Interviewer: The target is an ester cyclase from Ktedonobacteraceae: MSVEENKVLVCRAVKAIWNRGDLSYVDGAYSSGYLHHDSNLPAVRTREDFKRWVAESRNAFPDVHVTTEDLIAEHDKVMCRLIVQGTYASPFGMLTSIPTTGKPITVSGVVIFRVVGGKIAEDWYHIDTLSIMQQLGLLPVVRIMSA

The starting minibinder is: MEKKDLYFFDLDFRFYDKNNRLVKVNYVDIPVKMPKSEVDEFIKASEDAAKALLKASKDSPLKIKSVHLDILVIDKNETRRVKFKAD

The predicted pose of the binder on its target:
């Protein structure tokens, strides 16, 4: 597939999965040997792990919305710079102790996808988890002191 | 001779209420063969659609204040991003 076809595949996959919650799209658009990489989520590795994590994330943030800010491709790689918005509505993972008072979050991230044979074979998620925890009150906001 | 190329237009309309909360989203994916010279006209028409959607939302019980539009234009050479806000 061409690089523009890879960009379209990735753009459609991200919106189908995250914005529409169509987890069956993973079965068609992701290879059976798909590997997920996120150092914040070492237990999320396989296609089935990823589907479960998406479902749990959408339960915690049922209004999650992903906007694609940049889309760059070369050879078999597509880089996608994202803005993620959502409202924390249900206890989830390390956020379980934080009140679900409807506080909205906005966070940026980058995902690199490897596309083989018209399917997503592998990806690397780099989501600004620190910012999420700060916006939800789990961690303090870092400030840079004036000189 | 004006060559037609394949463009993928990804339109993301986001509707915000008076409290700046995202309350409605519309997505449109459009593959279109067109001359390069018509791409800016399509973008302008999409921006006009965001303005029209805001006007049509004045009577909505959702209390819509603004409509944000993000456009991705993907072709064989590049990906172009356009952001627009109607308020």
């Amino acid at each position: 597939m061409s690089v523009e076809e890879n960009k379209v595949l990735v753009c459609r996959a991200v919106k189908a999965i995250w914005n529409r919650g169509d987890l069956s799209y993973v079965d068609g658009a992701y290879s059976s040997g798909y590997l997920h990489h996120d150092s914040n989520l070492p237990a999320v590795r396989t296609r089935e792990d990823f589907k479960r994590w998406v479902a749990e994330s959408r339960n915690a943030f049922p209004d999650v919305h992903v906007t694609t800010e940049d889309l760059i491709a070369e050879h078999d790689k597509v880089m996608c710079r994202l803005i993620v918005q959502g409202t924390y509505a249900s206890p989830f993972g390390m956020l379980t102790s934080i009140p679900t008072t409807g506080k909205p979050i906005t966070v940026s991230g980058v995902v690199i996808f490897r596309v083989v044979g018209g399917k997503i074979a592998e990806d690397w998620y780099h989501i600004d988890t620190l910012s999420i925890m700060q916006q939800l009150g789990l961690l303090p906001v870092v400030r840079i002191m004036s000189a | 001779m004006e060559k037609k190329d394949l463009y993928f237009f990804d339109l993301d309309f986001r509707f915000y209420d008076k409290n700046n909360r995202l309350v409605k989203v519309n997505y449109v994916d459009i593959p279109v063969k067109m001359p390069k010279s018509e791409v800016d006209e399509f973008i302008k028409a999409s921006e006009d659609a965001a303005k029209a959607l805001l006007k049509a939302s004045k009577d909505s019980p959702l209390k819509i204040k603004s409509v944000h539009l993000d456009i991705l234009v993907i072709d064989k050479n590049e990906t172009r991003r356009v952001k627009f806000k109607a308020d």

Designer: Every structure and outcome here is predicted, not measured.

Interviewer: The first step changes the binder's R to K at position 21, where R21 hydrogen-bonds to the backbone of target G102. Does it stick better?

Designer: No, predicted binding stays roughly where it is, so the baseline stands. K21 has no lasting contact, suggesting that bond matters little.

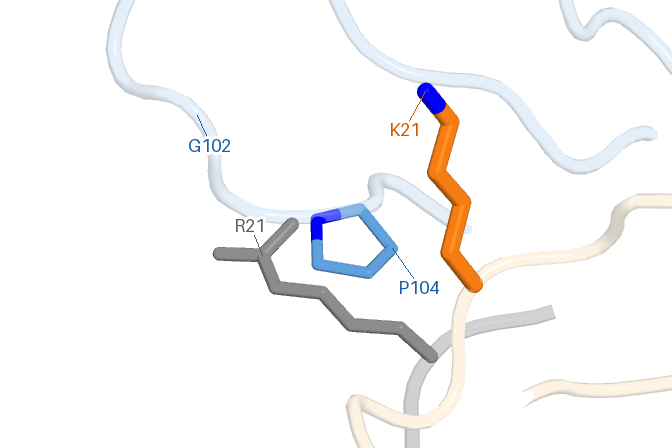
R to K at position 21, with the old side chain gray, the new one orange, and target G102 and P104 blue. These views use one predicted model apiece and draw its polar contacts as dashes; a bond that most other predictions lack is treated as absent in the text.

Interviewer: Next come Y to E at position 27 and K to F at position 83. Y27 touches target N19 and hydrogen-bonds to H65; K83 forms a salt bridge with target E69. Is binding unaffected?

Designer: No, predicted binding rises, making this the baseline. E27 lies against target K15, N19 and H65, hydrogen-bonding to N19, and binder D12 gains a hydrogen bond to target T67. F83 has no stable partner. An acid may suit K15's positive charge, but either change could be responsible.

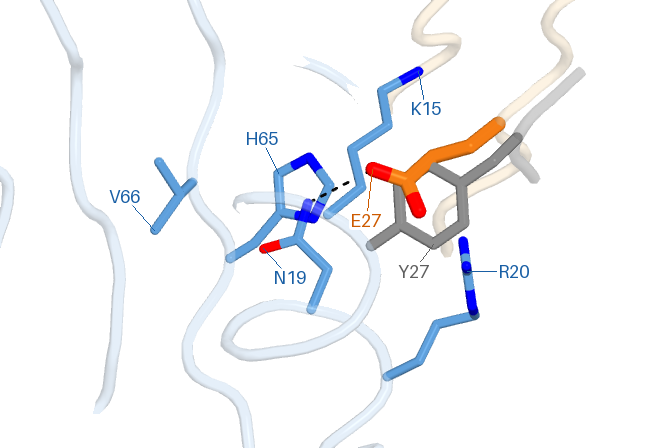
Y to E at position 27, near target K15, N19 and H65.

Interviewer: Binder D70 rests on target T67, near the similarly charged E69. Does D to E at position 70 lose or gain affinity?

Designer: It loses a great deal of predicted affinity and is dropped. No reliable pose emerges. Perhaps the longer acid brings its charge closer to target E69.

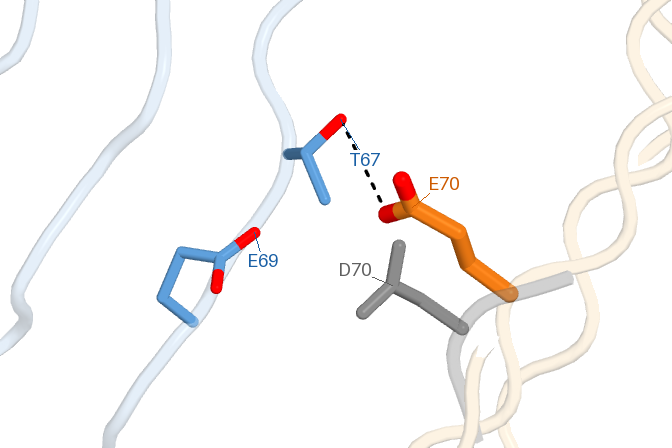
D to E at position 70, near target T67 and E69.

Interviewer: Binder L6 has no consistent target contact. Is L to N at position 6 an upgrade or a downgrade?

Designer: A predicted upgrade, and it is kept. N6 only grazes target E4, so the contacts don't explain the gain.

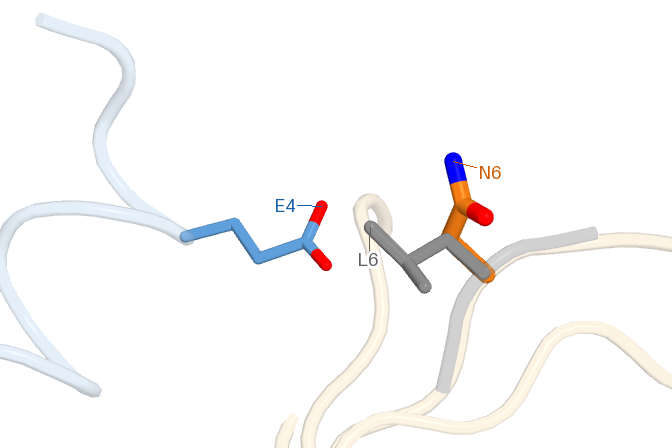
L to N at position 6, near target E4.

Interviewer: Would you expect L to I at position 22, with E to G at position 78, to help? Both sit in loops, L22 against target H65 and Q85, and E78 brushing target K7.

Designer: Yes, they should help, and both join the baseline. Their own contacts persist, while binder I74 leaves target V8 and binder K76 loses a backbone hydrogen bond to target E4. The benefit has no obvious interface explanation.

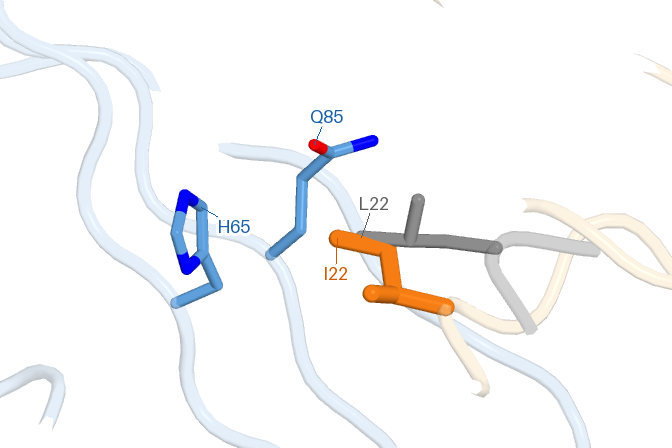
L to I at position 22, beside target H65 and Q85.

Interviewer: Assess L to V at position 11 with T to E at position 79. L11 skims target K15; T79 hydrogen-bonds to target K7 and rests on L71.

Designer: A large loss of affinity is predicted, so neither stays. V11 still skims K15. E79 forms a salt bridge with target K7, but leaves L71 and sits near the target's D70. Binder D12 also loses its bond to target T67. Repulsion and lost packing may outweigh the new bridge.

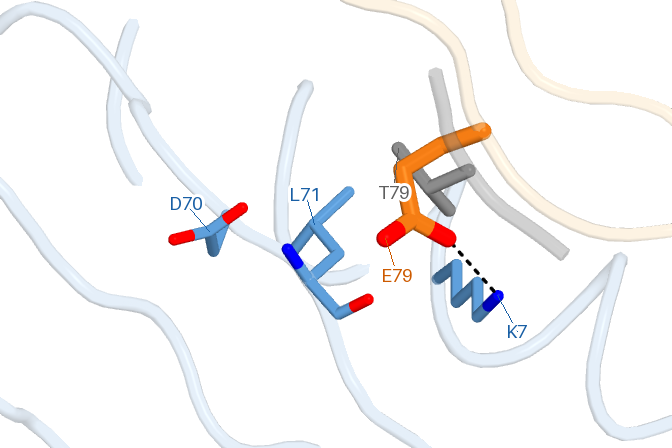
T to E at position 79, near target K7, D70 and L71.

Interviewer: What about G to W at position 78 with T to W at position 79? G78 grazes target K7, and T79 meets both K7 and L71. Does the binder hold on better?

Designer: No, predicted binding is far worse, and both are discarded. There is no trustworthy pose; two bulky rings may simply not fit.

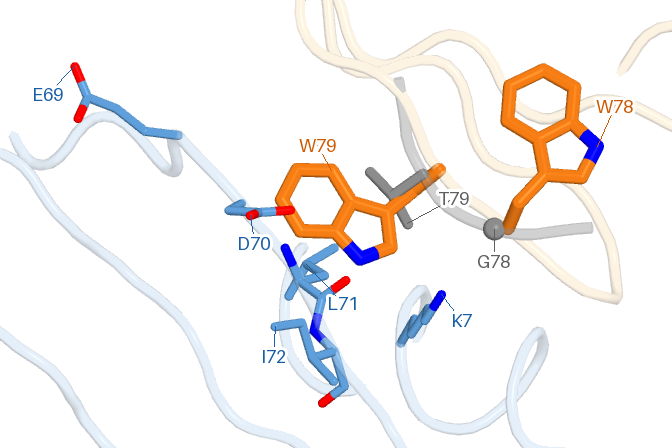
G to W at position 78 and T to W at position 79, laid onto the earlier pose near target K7 and L71.

Interviewer: Binder R81 lies against target E69 in a salt bridge. Would R to V at position 81 leave binding unaffected?

Designer: Yes, essentially, in the prediction, and the baseline keeps R81. V81 still touches E69, so the bridge appears dispensable.

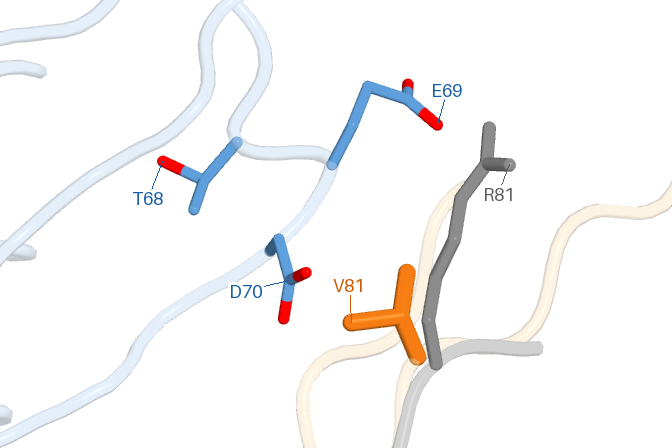
R to V at position 81, near target T68, E69 and D70.

Interviewer: This step combines D to L at position 12, I to Q at position 22 and E to Y at position 27. D12 hydrogen-bonds to target H65 and T67, I22 touches target H65 and Q85, and E27 meets target K15 and N19. Is affinity lost or gained?

Designer: Predicted affinity falls sharply, so none is kept. The pose is uncertain. Leucine's side chain cannot make D12's hydrogen bonds, a plausible cause, though the changes aren't separated.

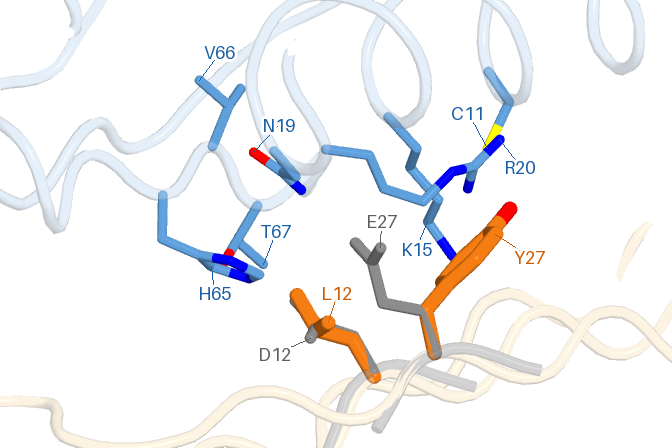
E to Y at position 27 and D to L at position 12, laid onto the earlier pose near target K15, N19, H65 and T67.

Interviewer: Take F to W at position 8, D to E at position 10 and I to Y at position 22. F8 touches target V8 and R12, D10 touches target C11 and pairs with K15, and I22 meets target H65 and Q85. Upgrade or downgrade?

Designer: A large predicted downgrade, so the baseline holds. W8 trades target R12 for E4, E10 keeps its bridge but loses C11, and Y22 loses Q85. These larger side chains may fit the surface less closely.

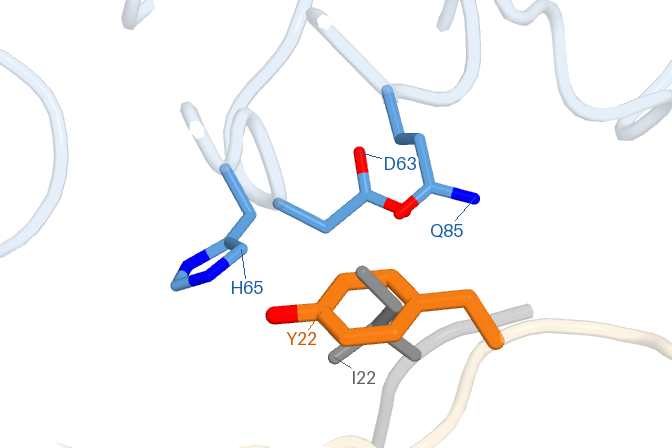
I to Y at position 22, near target D63, H65 and Q85.

Interviewer: Would F to Y at position 8, D to F at position 10 and D to S at position 75 help? Again F8 meets target V8 and R12, and D10 meets target C11 and K15. D75 brushes target E4.

Designer: Yes, they are expected to help, and become the baseline. F10 spreads over target V8, C11, R12 and K15, Y8 keeps V8, and S75 still brushes E4. Binder I74 also regains V8. A ring covering this helix, including the hydrocarbon stems of its charged residues, may be worth more than the salt bridge, though F10 isn't tried alone.

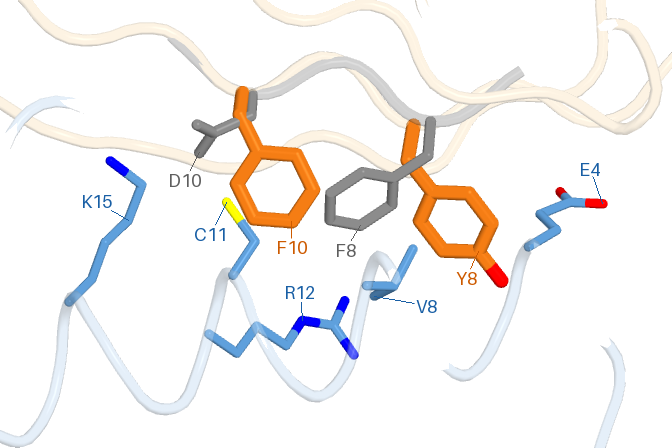
D to F at position 10 and F to Y at position 8, beside target V8, C11, R12 and K15.

Interviewer: Assess R to K at position 21 with F to K at position 83. R21 now rests on target P104, while F83 has no steady partner.

Designer: It is expected to lose affinity and is set aside. K21 only grazes target T87 and P104, and K83 bridges to target E69. Binder R81 bonds to E69's backbone but nears the target's own R81. Looser packing or that repulsion might be responsible.

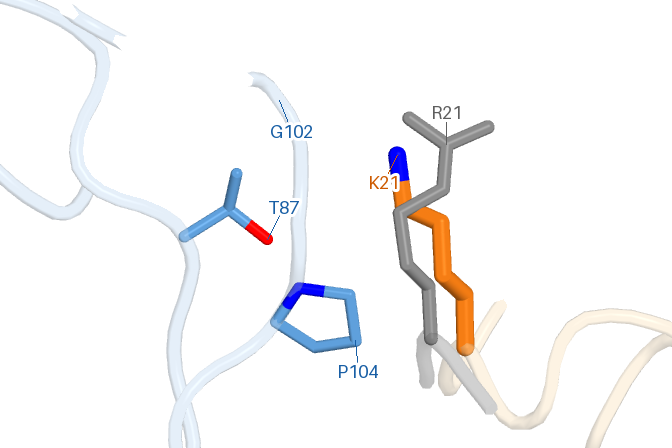
R to K at position 21, near target T87, G102 and P104.

Interviewer: Does N to G at position 20, with R to K at position 81, improve binding? N20 skims target P104, and binder R81 pairs with target E69.

Designer: No, modelled binding is about level, so neither is adopted. G20 still skims P104. K81 keeps the bridge and hydrogen-bonds to target T68's backbone, apparently an even exchange.

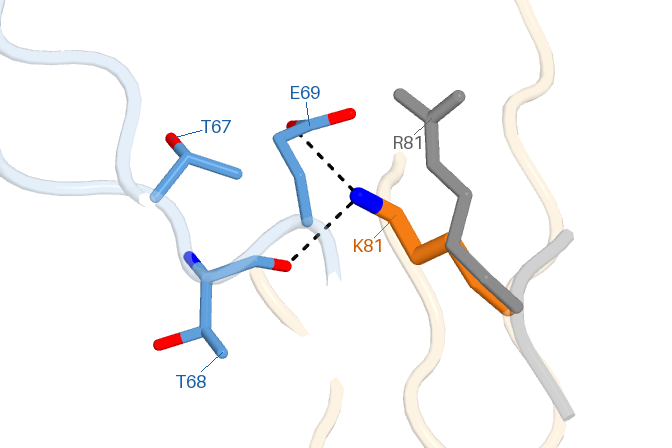
R to K at position 81, near target T67, T68 and E69.

Interviewer: Would L to P at position 11, with R to K at position 21, leave binding unaffected? L11 has no regular contact, and R21 touches target P104.

Designer: No, predicted binding drops, and the baseline stays. Neither new residue holds the target. Binder D12 abandons target H65 and T67 for K15, while binder E27 bonds to H65. Proline may distort the strand that positions D12.

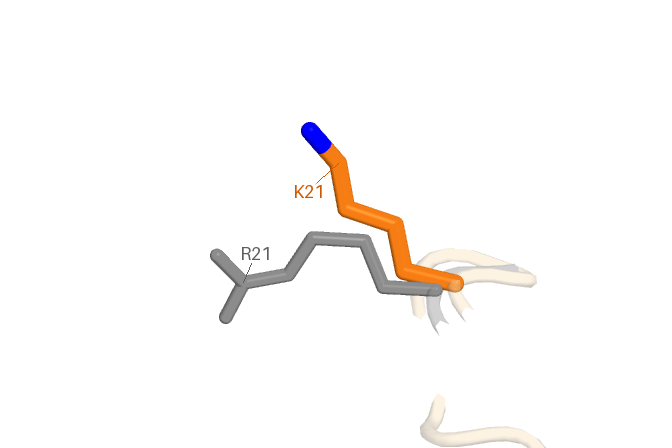
R to K at position 21, with the old binder laid onto the new pose and no target residue close enough to draw.

Interviewer: Consider Y to E at position 8 with S to T at position 75. Y8 rests on target V8, and S75 grazes target E4. Does affinity rise or fall?

Designer: It is predicted to fall, so both are dropped. E8 keeps V8 and adds a salt bridge with target R12; T75 still grazes E4. An exposed charge pair may not repay the loss of a suitably sized ring.

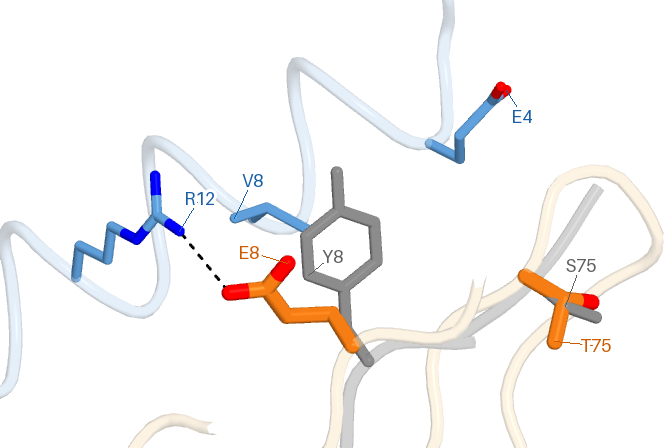
Y to E at position 8 and S to T at position 75, near target E4, V8 and R12.

Interviewer: Is R to K at position 81, with F to K at position 83, an upgrade or a downgrade? Binder R81 pairs with target E69, and F83 lacks a lasting contact.

Designer: Neither; it is a predicted sideways move, leaving the baseline intact. Both lysines bridge to E69, but binder D12 and R14 lose hydrogen bonds to target T67. Gains and losses may cancel.

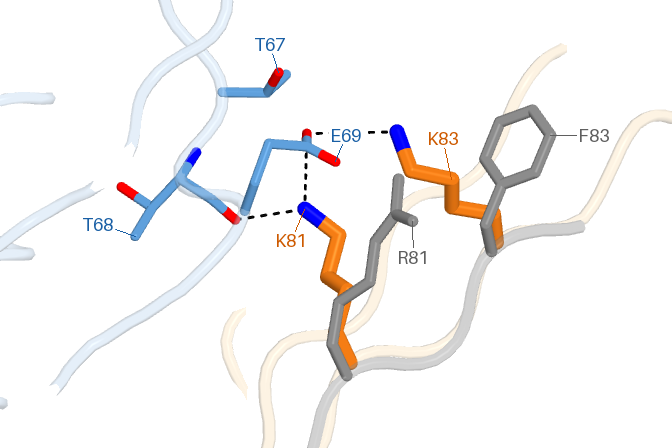
R to K at position 81 and F to K at position 83, near target T67, T68 and E69.

Interviewer: Would D to R at position 29, with L to H at position 72, help? D29 forms a salt bridge with target R12, and L72 rests on target T68.

Designer: No, they are predicted to hinder engagement severely, and neither stays. The binder adopts a different pose, with R29 grazing target N59 and H72 lacking a steady partner. Reversing the charge beside R12, losing leucine's packing, or both could explain it.

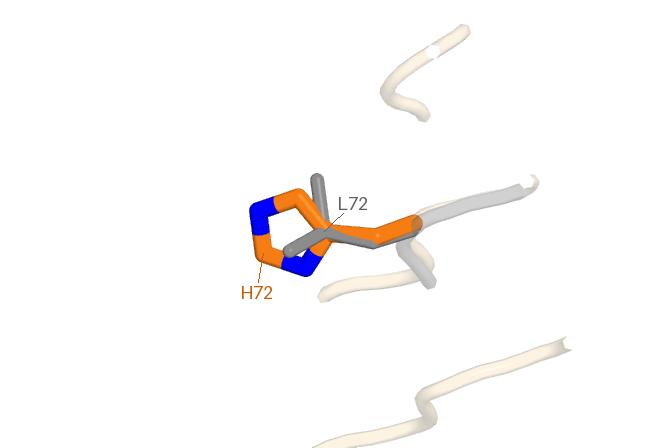
L to H at position 72, with the old binder laid onto the new pose and no target residue close enough to draw.

Interviewer: Which design comes out best overall?

Designer: The one carrying N6, Y8, F10, I22, E27, S75, G78 and F83, predicted to bind far better than the start: MEKKDNYYFFLDFRFYDKNNRIVKVNEVDIPVKMPKSEVDEFIKASEDAAKALLKASKDSPLKIKSVHLDILVISKNGTRRVFFKAD

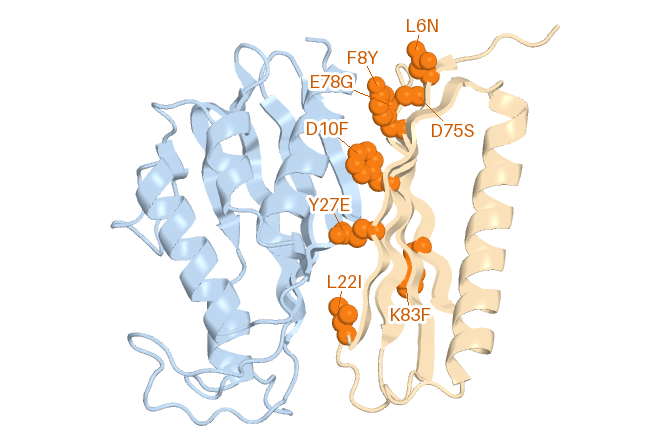
The final complex, with the target pale blue, the binder pale orange and the changed side chains as orange spheres.

Interviewer: What does this target want from a binder?

Designer: Along the target's helix, the predictions favor single aromatic rings at binder positions 8 and 10, hydrophobic I74, and acids at 27 and 29 facing target K15 and R12. Along its strands, they favor binder D12 hydrogen-bonding to target H65 and T67, supported by binder R14 and Y16, with aliphatic residues at 22 and 72 and a small polar residue at 79. Binder position 81 is tolerant, and extra salt bridges are no guarantee of improvement.

They disfavor lengthening the binder's acid at 70. From combined changes, and so less certainly, they also disfavor proline at 11, leucine at 12, glutamate or tryptophan at 8 or 79, arginine at 29 and histidine at 72.